# Editing an antibody Fv against a (2Fe-2S)-binding protein

The target was a (2Fe-2S)-binding protein from Sphingomonadales, or possibly one domain of it.

Target sequence: MTHQSTIESFVAERRLRPICDACVGDYLGLRPEQVAAAANRMARQHALRRFEGRCSGCCTTRIVVEAPLP

The site combined a largely helical surface with neighbouring loop and strand residues. The binder was an antibody Fv, and each chain was numbered sequentially.

Starting design: VH: QVQLVQSGAEVKKPGASVKVSCKASGYNFIFHRIHWVRQAPGQGLEWMGWINPINGKTNYTQMFQGRVTMTRDTSISTAYMEVSRLRSDDTAVYYCARETYSSNDPNNFDVWGKGTTVTVSS VL: QSALTQPPSASGSPGQSVTISCTGTSSDVGGSFGFSWYQQHPGKAPKLMIYEDSKRPSGVPDRFSGSKSGNTASLTVSGLQAEDEADYYCSSFGSNYTVVFGGGTKLTVL

This is the structural model for those sequences.
């Protein structure tokens, strides 16, 4: 799987639980900037939602990603 | 359906090691940490640690540091927990549990194995 | 002992309500992820009943409710039924995904 497809699948598994770039990177073994680049591309393509919110991984407020609503 | 199937009961002597398996099915094994929790007879739940199946990273409670090893084999969706230098007070039921993040099931253990009884006696 | 303190036992009659408390010893415990509650029948694995202080997973009856005030979480079981007789554990999910369990409360339905 590509970095982008792995991130998409990981976020989809979490359904509607927003998670920040750092926590995604920590889990997947990716640097936060790799996650941010992929997440920004996917958000522009409407493949992910990207907004400021509470991260389900670290419980701090930051820029998070979430699977699109059904 | 999501389930965790654990290996059968073990009887061990003090000083030995035990390795318990936890086979996952019905979900993407690599995207959920597996936690191990034990329960001595008549006592409460005691958290032991977790393994991240995607990379094998672990985090153990301090009490088990140096005595516990958690591993996994992603090709068969199976997590393992091994305790070395067993003592009689390690007699317990050992559970594996899946960490979840779904919209209805937060960072908690929504799926548990049925437990593996380990008895340590001379 | 755990940083989460529960009474060792609780009881009620069928149809009544019972509340089980869980108190953290510091503001660190039960903070970021909130408190969770698990039900365990004899010989069985624990089952998640409440998460994030007051939310119920799918399939858990609404007679199970949770709340938090300060460092104290409460599980209330209303309309007690015989099947509610079990051990109940509170839990705090901490940083780096560490976990603390309370000592457990044995609920008896009279």

Initially, heavy-chain CDR-H1 and CDR-H2 gathered around target Y27, with CDR-H1 also reaching E13. CDR-H3 met target R14, L16 and S56, while light-chain residues touched G57 and C59. All structures and binding effects were computed, so they are plausible estimates rather than measurements.

## 1. Heavy-chain Y101W and light-chain F33H

Heavy-chain Y101 rested against target R14, and light-chain F33 against target C59. With both replaced, the design ranked higher and became the current lead. H33 kept the C59 contact and added a hydrogen bond to the target G57 backbone, whereas W101 only grazed target R14, R17 and S56. Heavy-chain D105 gained a salt bridge to target R15. The new polar contacts may have helped, but neither edit could be credited alone.

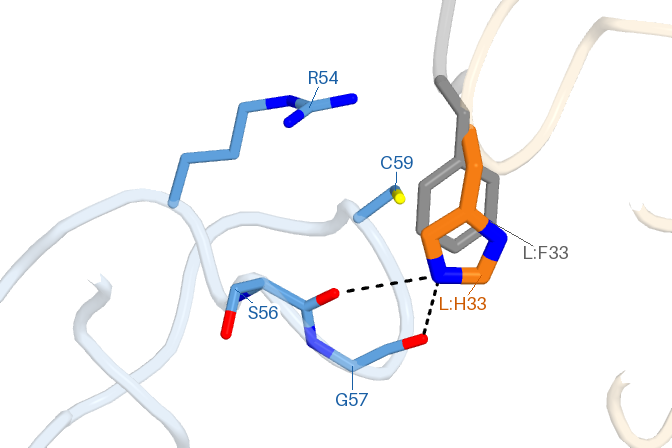
Light-chain F33H near target R54, S56, G57 and C59, with the old side chain gray, the new one orange and target residues blue. These views use one predicted model apiece and draw its polar contacts as dashes; a bond that most other predictions lack is treated as absent in the text.

## 2. Heavy-chain N55R and light-chain H33Y

Heavy-chain N55 brushed target Y27, while light-chain H33 engaged target G57 and C59. The variant was far less likely to bind, by the model, and was discarded. It could not be placed reliably on the target, so no contacts explained the drop.

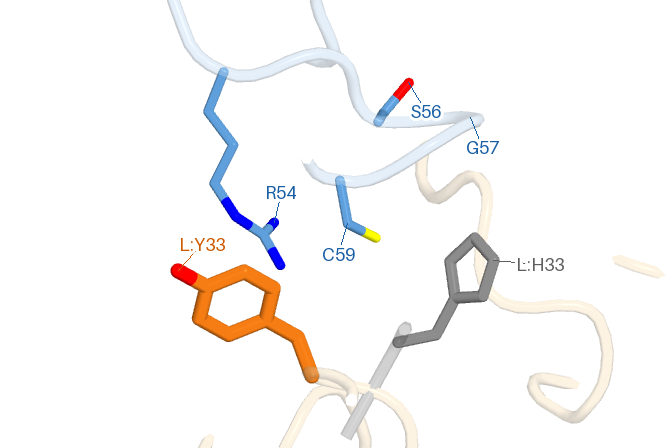
Light-chain H33Y, overlaid on the earlier pose, near target R54, S56, G57 and C59.

## 3. Heavy-chain H32Y and N108G

Heavy-chain H32 lay against target E13 and hydrogen-bonded to it, while its backbone bonded to target Y27. N108 had no lasting target contact. The predicted effect was negative, and neither edit was kept. Y32 still touched both target residues but lost the E13 hydrogen bond, perhaps because tyrosine carries its donor group farther out. Heavy-chain F31 and D105 also lost their contacts with target T6 and R15, respectively. Added loop flexibility from G108 may have contributed.

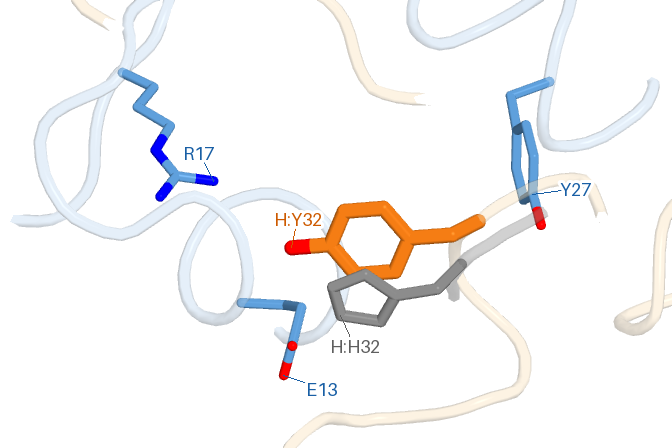
Heavy-chain H32Y beside target E13, R17 and Y27.

## 4. Heavy-chain N55R

Heavy-chain N55, in marginal contact with target Y27, was now changed alone. This design was predicted to bind more tightly and became the current lead. R55 settled against target G29, although heavy-chain D105 lost its salt bridge to target R15. Arginine's length probably let it reach surface that asparagine could not. The result also pointed to light-chain H33Y as the liability in trial 2.

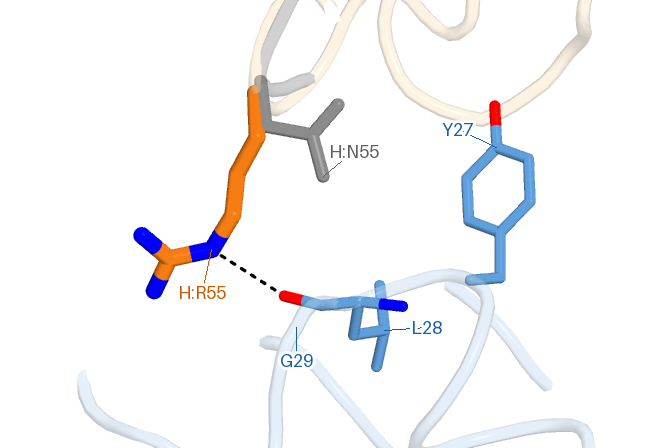
Heavy-chain N55R beside target Y27, L28 and G29.

## 5. Light-chain E52D

Light-chain E52 formed a salt bridge with target R17. The aspartate variant ranked far lower, so glutamate stayed. D52 made no persistent target contact, and a new salt bridge between heavy-chain K57 and target D26 did not compensate. Aspartate has the same charge but is one methylene shorter, which apparently left R17 out of reach.

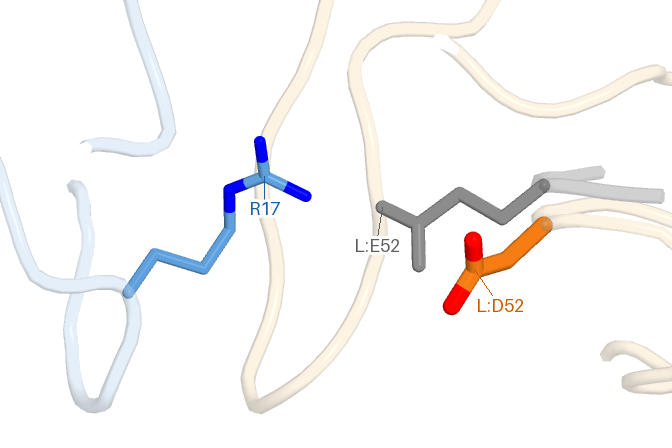
Light-chain E52D with target R17.

## 6. Heavy-chain W101F and light-chain G94A

In the current lead, heavy-chain W101 lay against target R14 and R17, with a backbone hydrogen bond to R17. Light-chain G94 had no stable target contact. The predicted effect was strongly negative, and the pair was dropped. No dependable complex emerged. A smaller ring may have covered the arginines less well, or alanine may have strained CDR-L3.

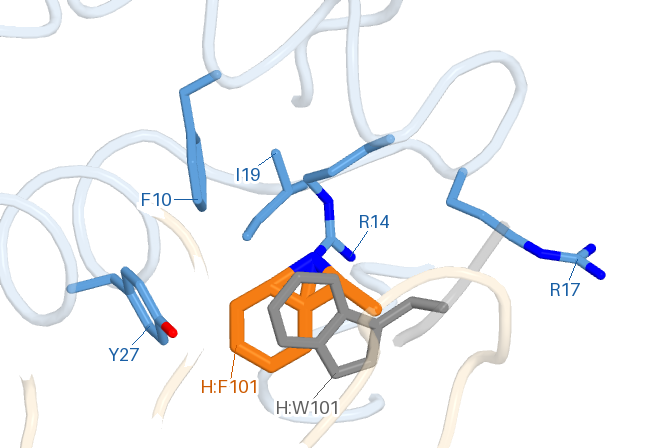
Heavy-chain W101F among target F10, R14, R17, I19 and Y27.

## 7. Heavy-chain I30H and N52E

Both heavy-chain residues engaged target Y27: I30 through a backbone hydrogen bond, and N52 through packing and hydrogen bonds, including to the tyrosine's backbone. The variant was predicted to bind far more weakly and was set aside. Its placement was uncertain. Glutamate lacks asparagine's amide donor and adds charge, a plausible cost that could not be separated from that of I30H.

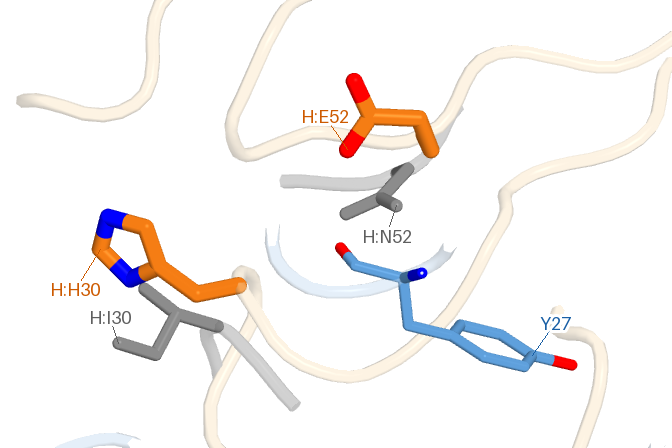
Heavy-chain N52E and I30H around target Y27.

## 8. Heavy-chain F31I and R33N

Heavy-chain F31 nestled among target T6, S9, F10, E13 and L28, while R33 leaned on target Y27. The edited design ranked far lower, leaving the current lead in place. Its binding geometry was unresolved. Both replacements were smaller and may have left the helical surface poorly covered.

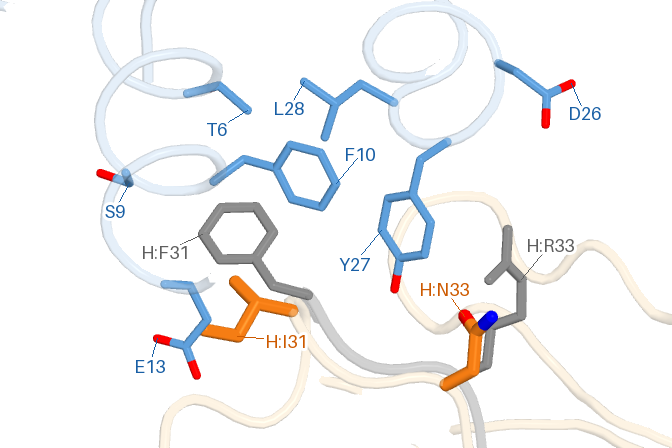
Heavy-chain F31I and R33N, overlaid on the earlier pose, near target F10, E13, Y27 and L28.

## 9. Heavy-chain H32G

This edit removed the heavy-chain imidazole that touched and hydrogen-bonded to target E13. By the model, the variant was far less likely to bind, and histidine was retained. G32 preserved only the backbone bond to target Y27. Heavy-chain N28 now touched E13, and light-chain E52 lost its salt bridge to target R17. Glycine surrendered the packing that tyrosine had kept and may also have loosened the loop, consistent with a larger penalty than in trial 3.

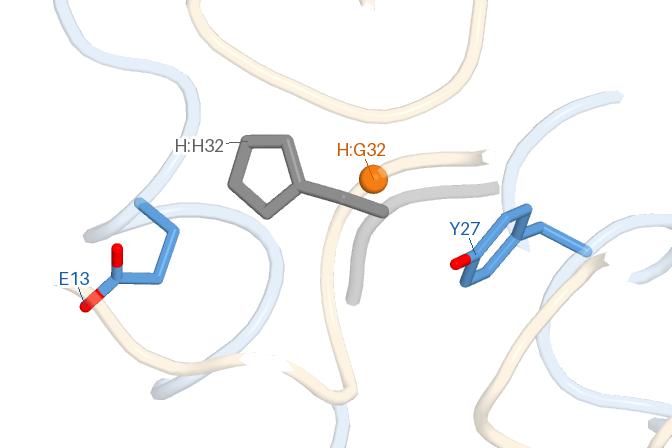
Heavy-chain H32G beside target E13 and Y27.

## 10. Heavy-chain R55N and light-chain H33Y

Heavy-chain R55 contacted target G29, and light-chain H33 bonded to the target G57 backbone while touching C59. Together the edits had a strongly negative predicted effect and were rejected. N55 again only skimmed target Y27, and Y33 kept the C59 contact without the hydrogen bond. Undoing trial 4 probably explained part of the loss, and tyrosine seemed unable to reproduce histidine's bonding geometry.

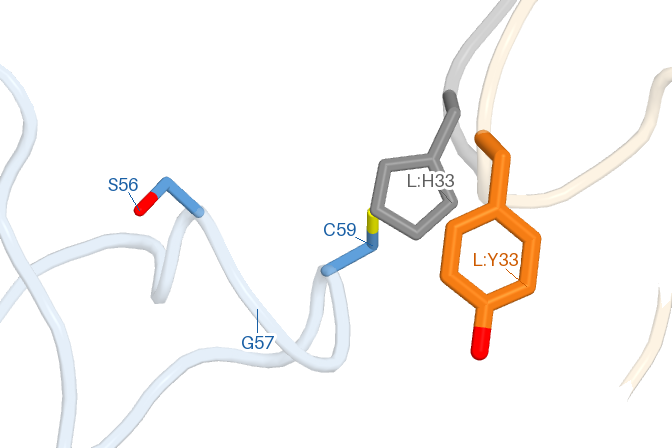
Light-chain H33Y beside target S56, G57 and C59.

## 11. Heavy-chain H32V and S102D

Heavy-chain H32 held target E13 and Y27, while S102 lightly touched target E13, R14, R15 and R17. The variant ranked far lower and was not carried forward. The Fv shifted, leaving V32 without a stable contact and D102 just grazing R17. Light-chain S32, H33 and E52 lost their respective links to target C59, G57 and R17. Valine's inability to replace histidine's side-chain hydrogen bond may have contributed, and the added acid found no salt bridge despite the nearby arginines.

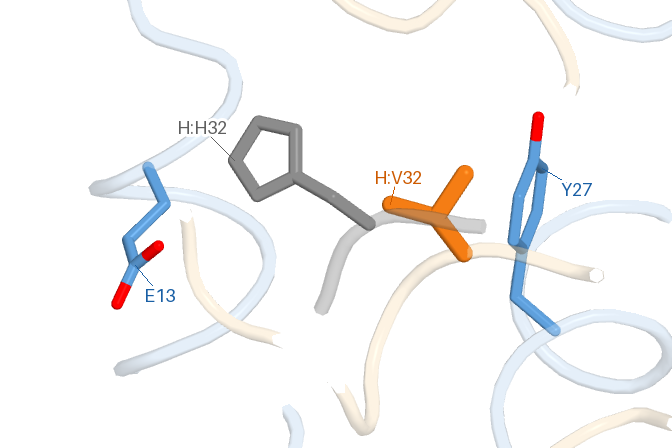
Heavy-chain H32V beside target E13 and Y27.

## 12. Heavy-chain P53L and light-chain S32A

Heavy-chain P53 scarcely met target Y27. Light-chain S32 touched target C59 and made a backbone hydrogen bond to R54. Binding was predicted to be far weaker, and the current lead stood. No trustworthy pose was available to explain this, although proline may have been shaping CDR-H2 for its neighbours' contacts.

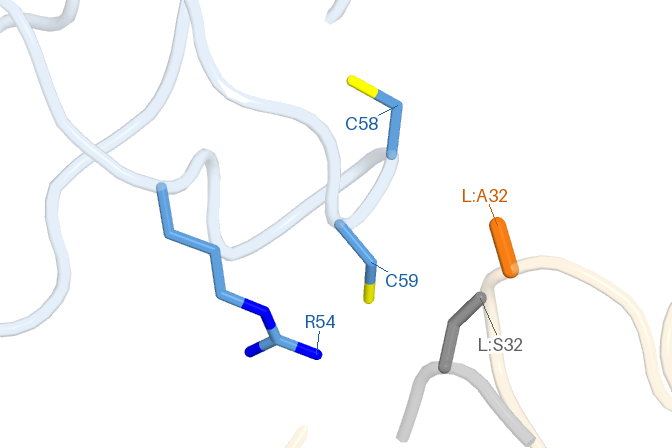
Light-chain S32A near target R54, C58 and C59.

## 13. Heavy-chain H32R and light-chain H33Y

The heavy-chain histidine hydrogen-bonded to target E13, and the light-chain histidine to target G57. With both exchanged, the design ranked far lower and was discarded. The model found no convincing arrangement. Arginine could in principle pair with E13, but the already suspect H33Y obscured its individual effect.

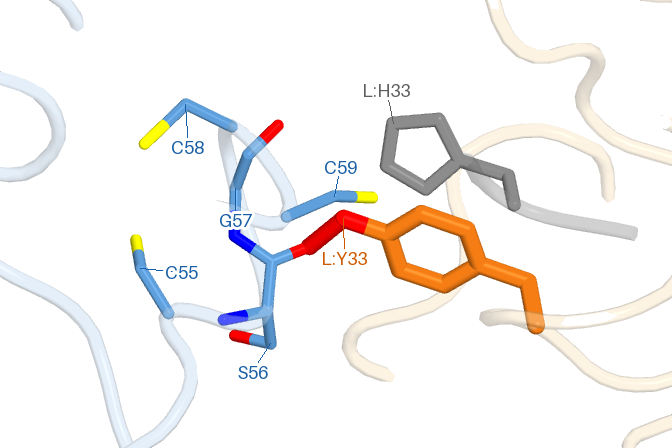
Light-chain H33Y beside target C55 through C59.

## 14. Heavy-chain I30D and R33F

Heavy-chain I30 bonded through its backbone to target Y27, which R33 also flanked. The predicted effect was strongly negative, and both edits were dropped. The complex was too uncertain to reveal why. As in trial 8, R33 was replaced alongside another residue, so its importance remained only a suggestion.

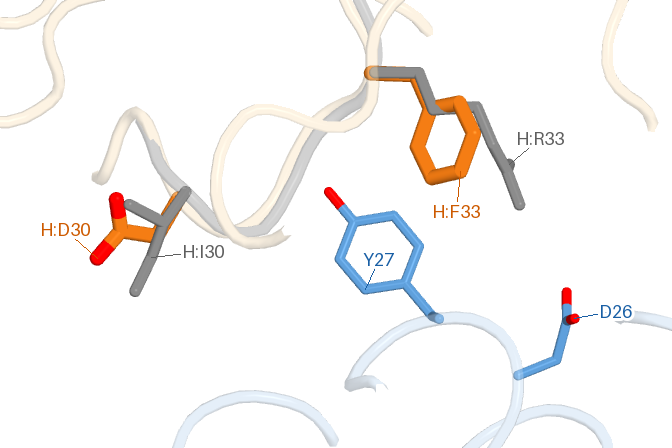
Heavy-chain R33F and I30D, overlaid on the earlier pose, near target D26 and Y27.

## 15. Heavy-chain I30V and I54F

Heavy-chain I30 made its backbone bond to target Y27, and I54 rested on the same tyrosine. The variant was more likely to bind, by the model, and became the current lead. V30 preserved the bond, while F54 spread across target T6, Y27 and L28. Heavy-chain D105 regained its salt bridge to target R15, and light-chain Y97 added packing against target G57. Broader aromatic coverage was a plausible cause, though neither edit was tested alone.

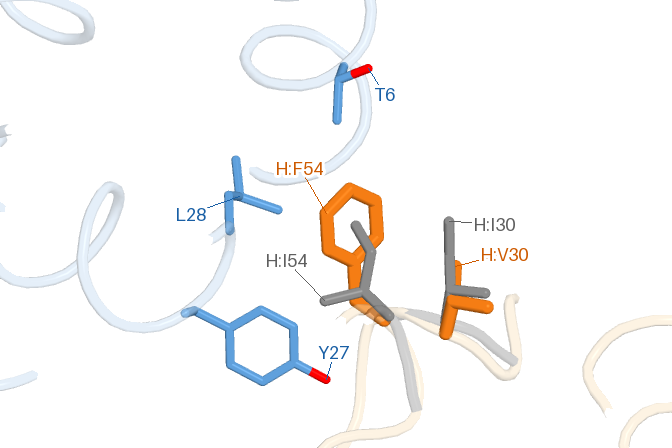
Heavy-chain I54F and I30V near target T6, Y27 and L28.

## The resulting design and the target's preferences

The best design came from trial 15 and ranked far higher than the start, with a confidently predicted interface. It carried heavy-chain I30V, I54F, N55R and Y101W, and light-chain F33H.

Final design: VH: QVQLVQSGAEVKKPGASVKVSCKASGYNFVFHRIHWVRQAPGQGLEWMGWINPFRGKTNYTQMFQGRVTMTRDTSISTAYMEVSRLRSDDTAVYYCARETWSSNDPNNFDVWGKGTTVTVSS VL: QSALTQPPSASGSPGQSVTISCTGTSSDVGGSHGFSWYQQHPGKAPKLMIYEDSKRPSGVPDRFSGSKSGNTASLTVSGLQAEDEADYYCSSFGSNYTVVFGGGTKLTVL

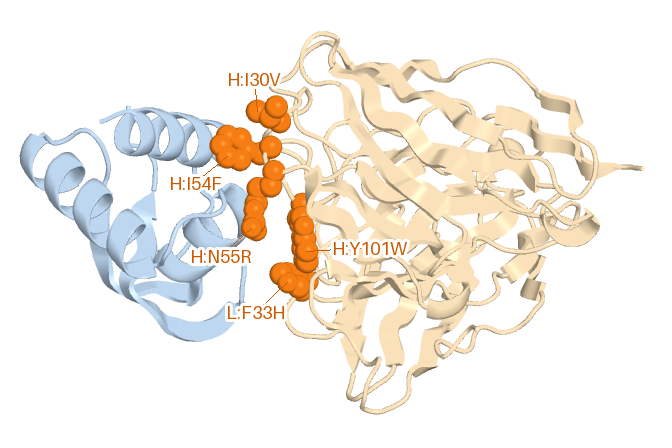
The final complex, with the target pale blue, the binder pale orange and side chains that differ from the start as orange spheres.

On the target's helical surface, the predictions favored aromatic packing from heavy-chain F31 and F54, histidine at heavy-chain 32 to bond with target E13, and a long arginine at heavy-chain 55 to reach target L28 and G29. Heavy-chain R33, N52 and the backbone of V30 completed the enclosure of target Y27.

At the target's basic loop, they favored light-chain E52 reaching R17, accompanied by heavy-chain W101 at R17 and D105 at R15. Near target G57 and C59, they favored a compact hydrogen-bonding ring at light-chain 33, supported by light-chain S32 and Y97.

The clearest evidence, from single edits, concerned heavy-chain H32 and R55 and light-chain E52; the other preferences rested on paired edits or contacts alone. The predictions argued against shortening that glutamate, replacing heavy-chain H32 or placing tyrosine at light-chain 33, and more tentatively against shrinking heavy-chain F31 or W101 or disturbing heavy-chain R33, N52 and P53.